Mutations in a minibinder against an Actinomycetota acyl-CoA thioesterase

The site on this acyl-CoA thioesterase from Actinomycetota poses a mixed chemical problem. An exposed β-strand offers backbone hydrogen bonds, but its side chains include acidic, basic and nonpolar groups, and a helix and a loop lie alongside. A binder must accommodate them all within a small area.

Target sequence: MLYEHRIRIRYGECDMQRVVFNAHYLAYCDDAVDCWMRQTLGGDLHEVGFDCMVKRAEITWMRGATFGNDMVVRLGVTKFGVTSFEVLAEGFINGDEKSFEANLLYVSTVPGEAKATPVPAFVREKLGAYSR

Starting binder, 72 residues: GPEANAAELAKMASQMAEAQAEKRKKLAESGEPFPVGIGINSPKYGKFSFDGEFKTYDEFKKALEKELKKLQ

Modelled complex:
Amino acid sequence: MLYEHRIRIRYGECDMQRVVFNAHYLAYCDDAVDCWMRQTLGGDLHEVGFDCMVKRAEITWMRGATFGNDMVVRLGVTKFGVTSFEVLAEGFINGDEKSFEANLLYVSTVPGEAKATPVPAFVREKLGAYSR
Amino acid sequence: GPEANAAELAKMASQMAEAQAEKRKKLAESGEPFPVGIGINSPKYGKFSFDGEFKTYDEFKKALEKELKKLQ
């Protein structure tokens, strides 16, 4: 199944042609992933004994979103490694028009450090329920 | 034109870098190297890719600025 996150596009997020500034798409993804992990793991990451970082973010645009659109971000895990996992987030406007894709590579880390550590079993099980 | 597209692409990359700035600055304070990967695929403005591992935030910013200058 996929996780869904709804965003209302605000006037201040758009340029003079009412097109969303590109930097906001990453923020949409970060917000969606934050909500997803918090809900799915049962709290803030530190409190549940998990930490991670974005090793790489790659965004591909198909269609610019504009003021007045509703944005729905649908996301799920595409792959688990030993210390990493990949998330594909897709942004849709007007119900079904794909606006962007974000491929996010996360590394499971020792809390407060950049040191890679195996993805905890409970994280793999719970986040893996949202798969592509 | 090509110069305007390159400038916009550089702006996009800088904005993506700044979106993760707080976390990267915290990692840099720990003294541990941290990875950075930024990919942009825009039909309108082109493509950009930046990948590296850095010990300090200044090292990261200098490397990114150097790569962005190649667009111009």

All structures and binding effects described here are computed, not measured.

In the starting model, the binder's first strand pairs with the target strand from Lys55 to Trp61. Its first helix lies against target residues including Asn22, Leu26 and Met53, and its second strand reaches target Arg56. Each design mutates the baseline, meaning the best binder so far.

Design 1. I40Y and D51H are introduced together. Binder Ile40, in the first strand, only grazes target Ile59 and Trp61, while binder Asp51, in the second, forms a salt bridge with target Arg56. The predicted verdict for binding is severe impairment. No reliable bound arrangement emerges. Loss of the charge pair or crowding by tyrosine could be responsible, but the two cannot be separated.

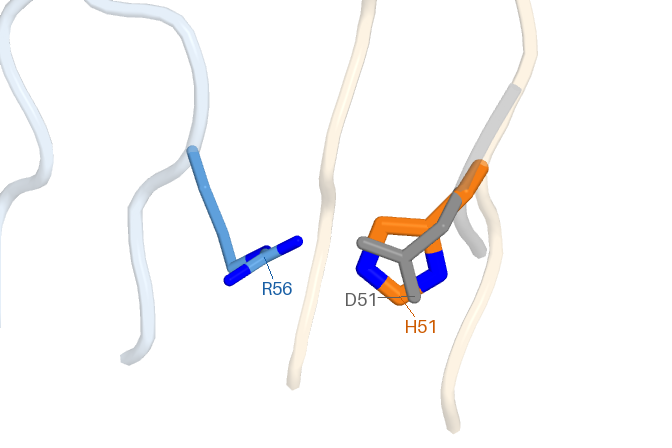
Binder mutation D51H is shown beside target Arg56, with the old side chain gray, the new one orange and the target residue blue. Each close-up shows one of several predicted models, with close polar atoms joined by dashes; the text goes by what most predictions agree on, which may be fewer bonds.

Design 2. E32Q changes a binder loop glutamate that lies near the similarly charged target Glu113. Introducing it is predicted to raise binding, and this design becomes the baseline. Gln32 rests against target Glu113 and hydrogen bonds to the backbone of target Ala114. The amide probably removes repulsion while preserving the side chain's length and polarity.

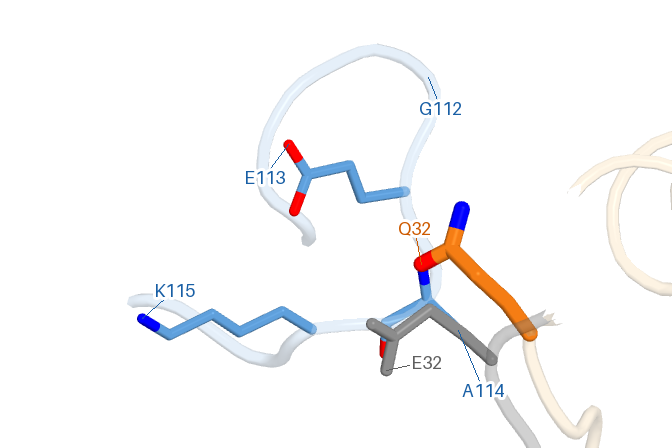
E32Q is shown with target Gly112, Glu113, Ala114 and Lys115.

Design 3. G37T adds a side chain to a first-strand glycine whose backbone pairs with target Lys55 and Ala57. Grafting it onto the baseline greatly loosens the modelled grip. Thr37 keeps the pairing and touches target Arg56, but the binder shifts. Binder Met16 leaves target Ile59 and binder Pro35 leaves target Met53 and Lys55, while binder Arg24 and Phe34 move onto that methionine. Making room for threonine appears to disturb packing elsewhere.

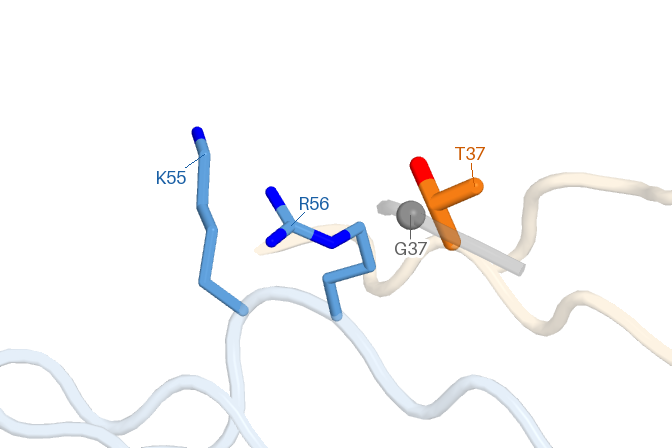
G37T is shown with target Lys55 and Arg56.

Design 4. P35W replaces a first-strand proline that sits against target Met53 and Lys55. Relative to the baseline, it is predicted to be neutral for binding and is not retained. Trp35 keeps both contacts and also reaches target Val107 and Ala114. The helix contacts rearrange, with binder Lys23 exchanging target Asp51 and Cys52 for target Asp30. The larger ring evidently fits, but its extra packing brings no clear benefit.

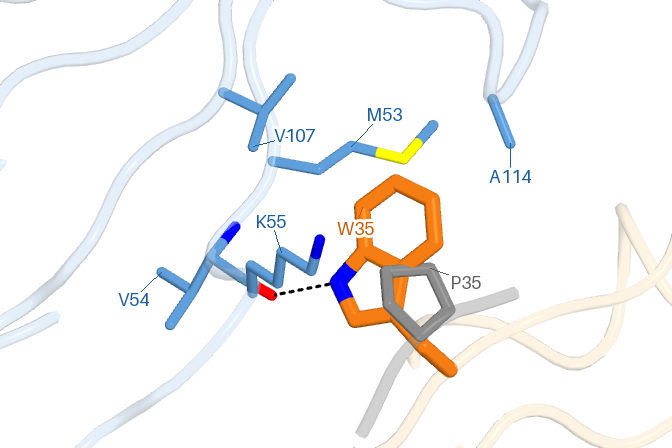
P35W is shown with target Met53, Val54, Lys55, Val107 and Ala114.

Design 5. M12G and N41A trim two side chains. Binder Met12, in the first helix, contacts target Asn22. Binder Asn41, in the first strand, hydrogen bonds to target Glu58 and Thr60 and pairs through its backbone with target Ile59 and Trp61. Predicted binding after these mutations is much weaker, and the binder cannot be placed with confidence. Glycine sacrifices packing and tends to destabilize helices, while alanine lacks the side-chain amide, so either could contribute.

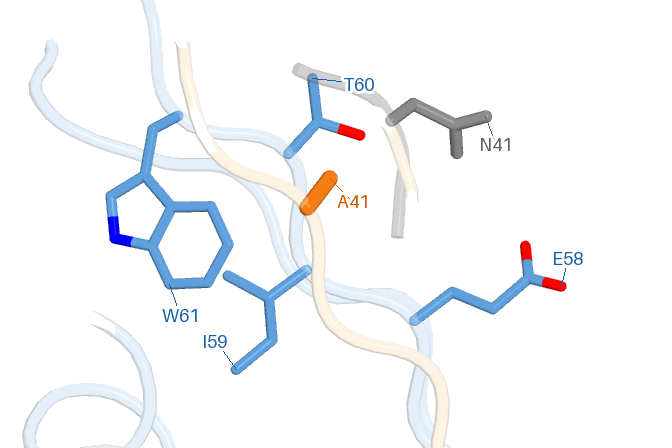
N41A is shown with target Glu58, Ile59, Thr60 and Trp61.

Design 6. Q32E restores the loop acid where glutamine contacts target Glu113 and Ala114, and G39H replaces a first-strand glycine paired with target Ala57 and Ile59. The computed result points to a loss in affinity. Glu32 retains only marginal contact with the target loop. His39 keeps the backbone pairing, lies against target Arg56 and Glu58, and hydrogen bonds to the arginine, which loses its links to binder Ser49 and Asp51. Both the restored charge and this exchange of partners are plausible costs.

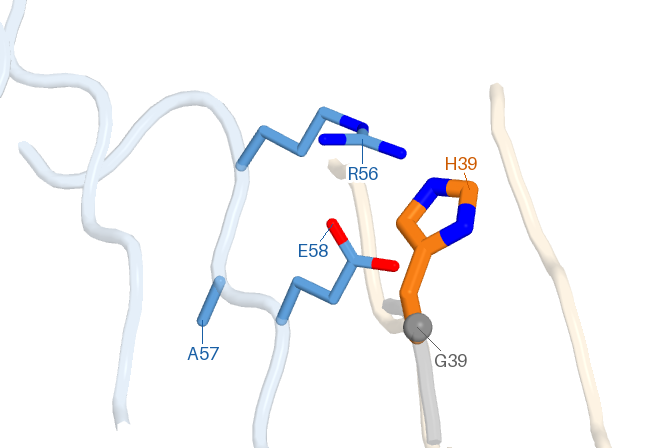
G39H is shown with target Arg56, Ala57 and Glu58.

Design 7. G39Y alone changes the same glycine opposite target Ala57 and Ile59. If it is introduced, the predicted verdict is a large impairment. Tyr39 preserves the backbone bonds and covers target Arg56 and Glu58, and binder Ser49 and Asp51 again lose the arginine. A ring here seems to obstruct the second strand's access to that residue, although the contacts do not establish why this design fares worse than the previous one.

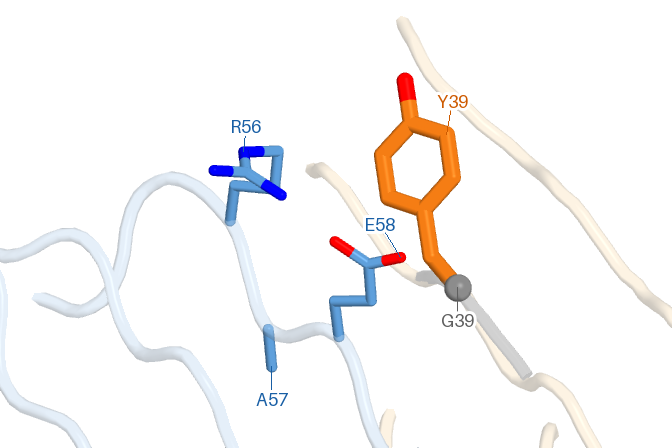
G39Y is shown with target Arg56, Ala57 and Glu58.

Design 8. G37I puts a branched hydrocarbon at the glycine paired with target Lys55 and Ala57. Introducing it is expected to lower binding sharply. The model finds no dependable placement for the binder. Together with the threonine result, this suggests a shortage of space, whatever the side chain's polarity.

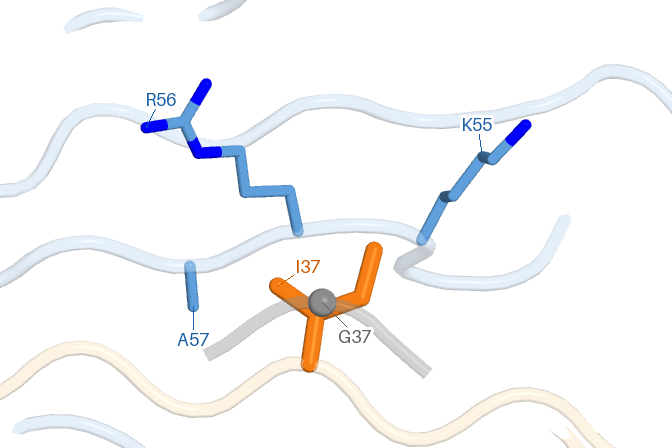
G37I is shown with target Lys55, Arg56 and Ala57.

Design 9. G37D places an acid at that glycine, whose backbone partners flank target Arg56. Adding it to the baseline markedly loosens the predicted grip. Asp37 keeps the strand pairing and forms a salt bridge with the arginine. However, binder Pro35 loses target Lys55, binder Asn41 loses its hydrogen bond to target Thr60, and binder Pro43 loses target Trp61. Even a complementary charge apparently cannot repay the cost of accommodating a side chain here.

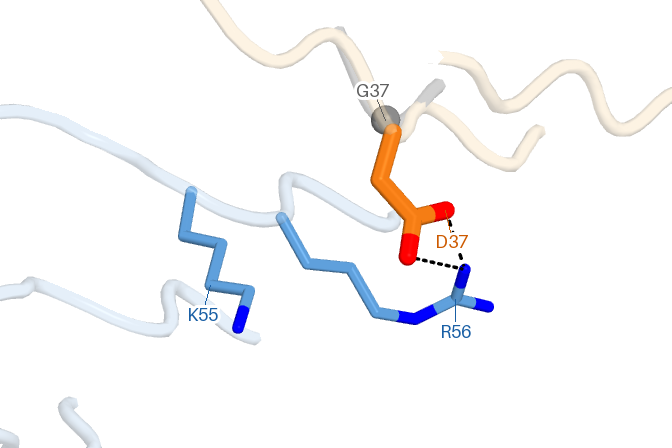
G37D is shown with target Lys55 and Arg56.

Design 10. R24N changes a first-helix arginine with no persistent target contact, and S42H changes a loop serine that just brushes target Trp61. The pair is predicted to benefit binding, and both join E32Q in the baseline. Asn24 meets target Met53 and hydrogen bonds to the backbone of target Val54, while binder His42 and Ile40 settle against target Trp61. Binder Gln20 gives up target Val54, and binder Lys23 releases target Asp51 and Cys52. The short amide may anchor the helix and the imidazole may improve packing on the indole, but neither effect is isolated.

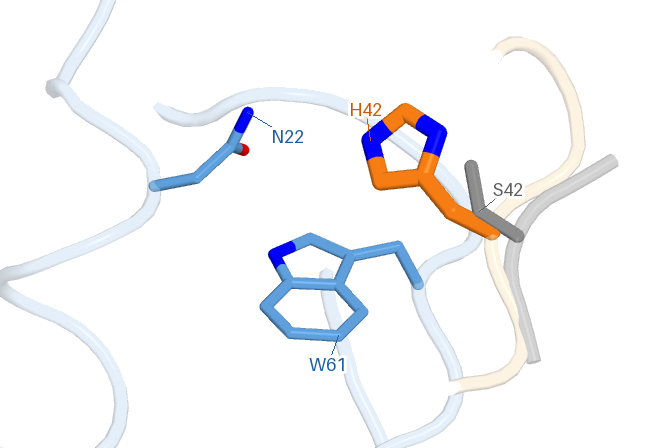
S42H is shown with target Asn22 and Trp61.

Design 11. E29S removes a binder loop acid at the fringe of target Gly112 and Glu113. Predicted binding afterward is about the same, so the baseline stands. Ser29 remains marginally in touch with target Gly112, and binder Lys23 gains a salt bridge to target Asp30. Position 29 is probably too peripheral for its charge to matter much.

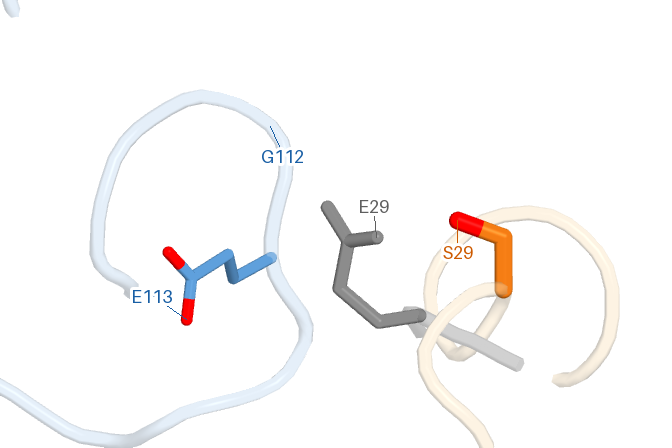
E29S is shown with target Gly112 and Glu113.

Design 12. P33V replaces a loop proline that scarcely reaches target Ala114. The prediction suggests no real difference in affinity, and the mutation is not kept. Val33 makes equally faint contact, and the bridge from binder Lys23 to target Asp30 appears again. Neither side chain at position 33 seems to contribute appreciable packing.

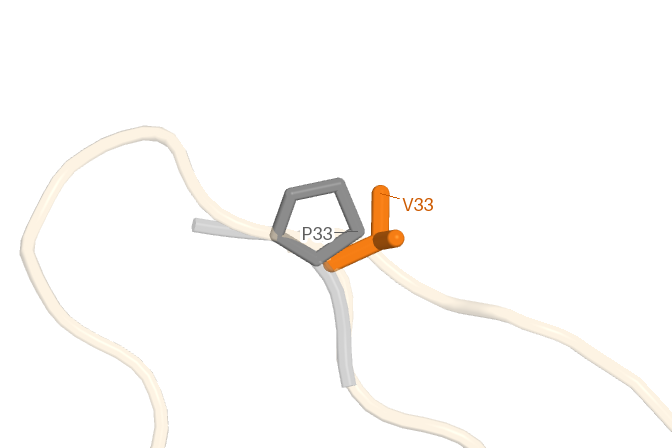
P33V is shown with no target residue near enough to be drawn.

Design 13. I38D alters a first-strand residue whose backbone hydrogen bonds to target Arg56, and D51A removes the binder's salt bridge to the same arginine. With both introduced, the computed verdict is a severe impairment of binding. No trustworthy complex is obtained. Aspartate favors strands less than isoleucine does and may disturb the binder's fold. The lost charge pair, shared with design 1, is another possible cause.

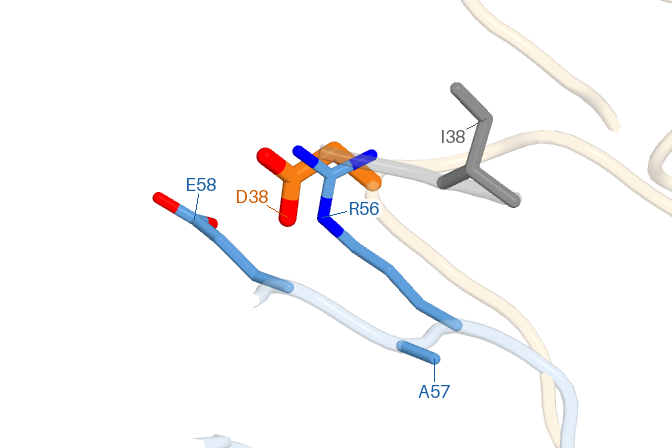
I38D is shown with target Arg56, Ala57 and Glu58, with the variant superimposed on the earlier design's pose.

Design 14. E8K reverses the charge of a first-helix residue that lightly touches target Asn22. Introducing it is predicted to leave binding essentially intact, and it is not carried forward. Lys8 has no lasting target contact, while binder Lys23 again pairs with target Asp30. Position 8 probably faces mostly solvent, where either charge is acceptable.

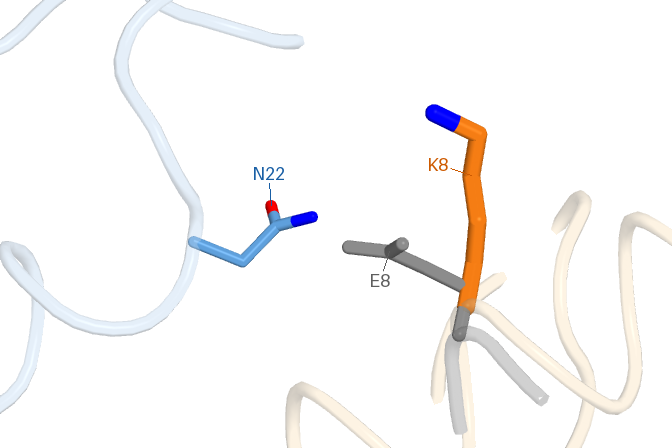
E8K is shown with target Asn22.

Design 15. M16R changes a helix methionine that lies against target Leu26 and Ile59, and N41Y changes the strand asparagine bonded to target Glu58 and Thr60. Grafting them onto the baseline greatly loosens the modelled grip, leaving the binder's position uncertain. Arginine would bring charge into a nonpolar patch, and tyrosine would replace a compact amide with a bulky ring. Either or both may explain the loss.

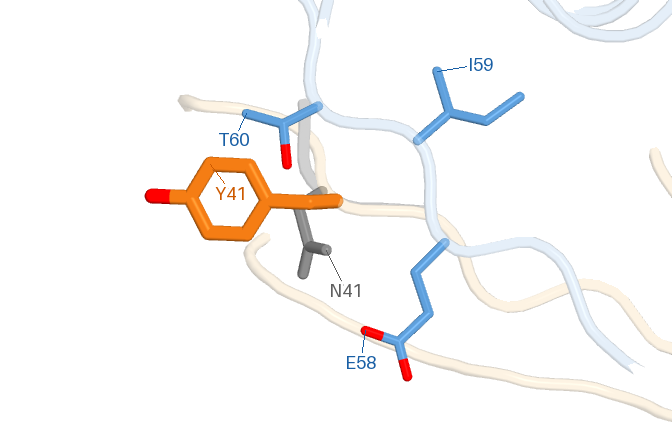
N41Y is shown with target Glu58, Ile59 and Thr60.

Design 16. H42S reverts the loop histidine resting on target Trp61, and G52K changes a second-strand glycine with no consistent target contact. Computed binding after the pair is about the same, and the baseline is retained. Ser42 still contacts the tryptophan, Lys52 finds no regular partner, and binder Lys23 bridges to target Asp30. Histidine thus seems dispensable, which points toward R24N as the source of the gain in design 10, although the accompanying G52K leaves some doubt.

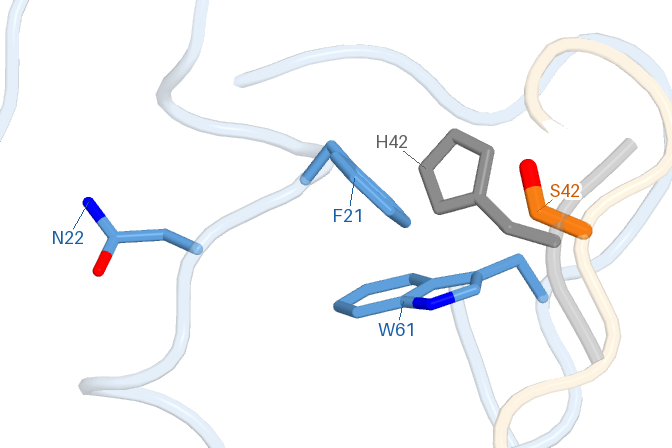
H42S is shown with target Phe21, Asn22 and Trp61.

The best binder overall is design 10, carrying E32Q, R24N and S42H. It is predicted to bind better than the starting design, and its interface is modelled with confidence.

Final binder: GPEANAAELAKMASQMAEAQAEKNKKLAESGQPFPVGIGINHPKYGKFSFDGEFKTYDEFKKALEKELKKLQ

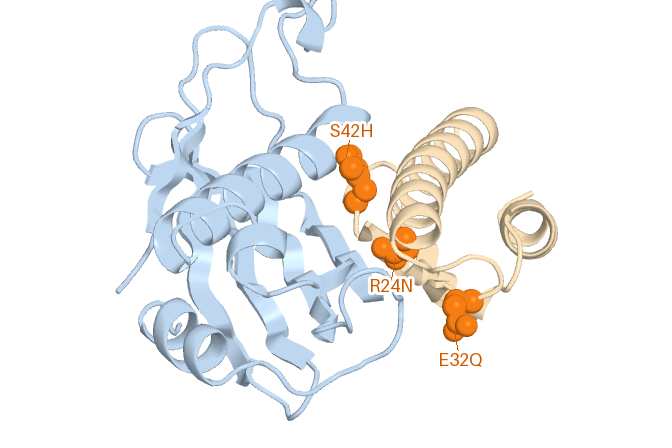
The whole final complex is shown with the target pale blue, the binder pale orange and the side chains that differ from the start as orange spheres.

The predictions favor a binder that pairs a strand closely with the target's, using the backbone at binder positions 37, 39 and 41. Glycine is preferred at 37 and 39 over every replacement tried, even those that add a hydrogen bond or salt bridge. Target Arg56 appears best engaged by the backbone of binder Ile38 and by a hydroxyl and an acid on the second strand, Ser49 and Asp51. The compact amide of binder Asn41 suits target Glu58 and Thr60. Nonpolar binder residues Met12, Ile40 and Pro43 cover target Trp61, binder Met16 covers target Leu26 and Ile59, and binder Leu27 and Pro35 cover target Met53. Support for keeping binder Met12, Met16, Ile38, Ile40, Asn41 and Asp51 comes from their contacts and from paired mutations, so their individual importance is uncertain.

At the edges, the predictions favor neutral amides: glutamine at binder position 32 and probably asparagine at 24. Gln32 is not among the final model's main contacts, so its value may lie chiefly in removing an acid from beside target Glu113. Binder positions 8, 29, 33, 35, 42 and 52 tolerate the substitutions tried, and a salt bridge to target Asp30 accompanies no clear gain. The features to avoid are added bulk at binder positions 37 and 39, negative charge at 32 and, more tentatively, charge at the nonpolar positions 16 and 38 or loss of the polar groups at 41 and 51.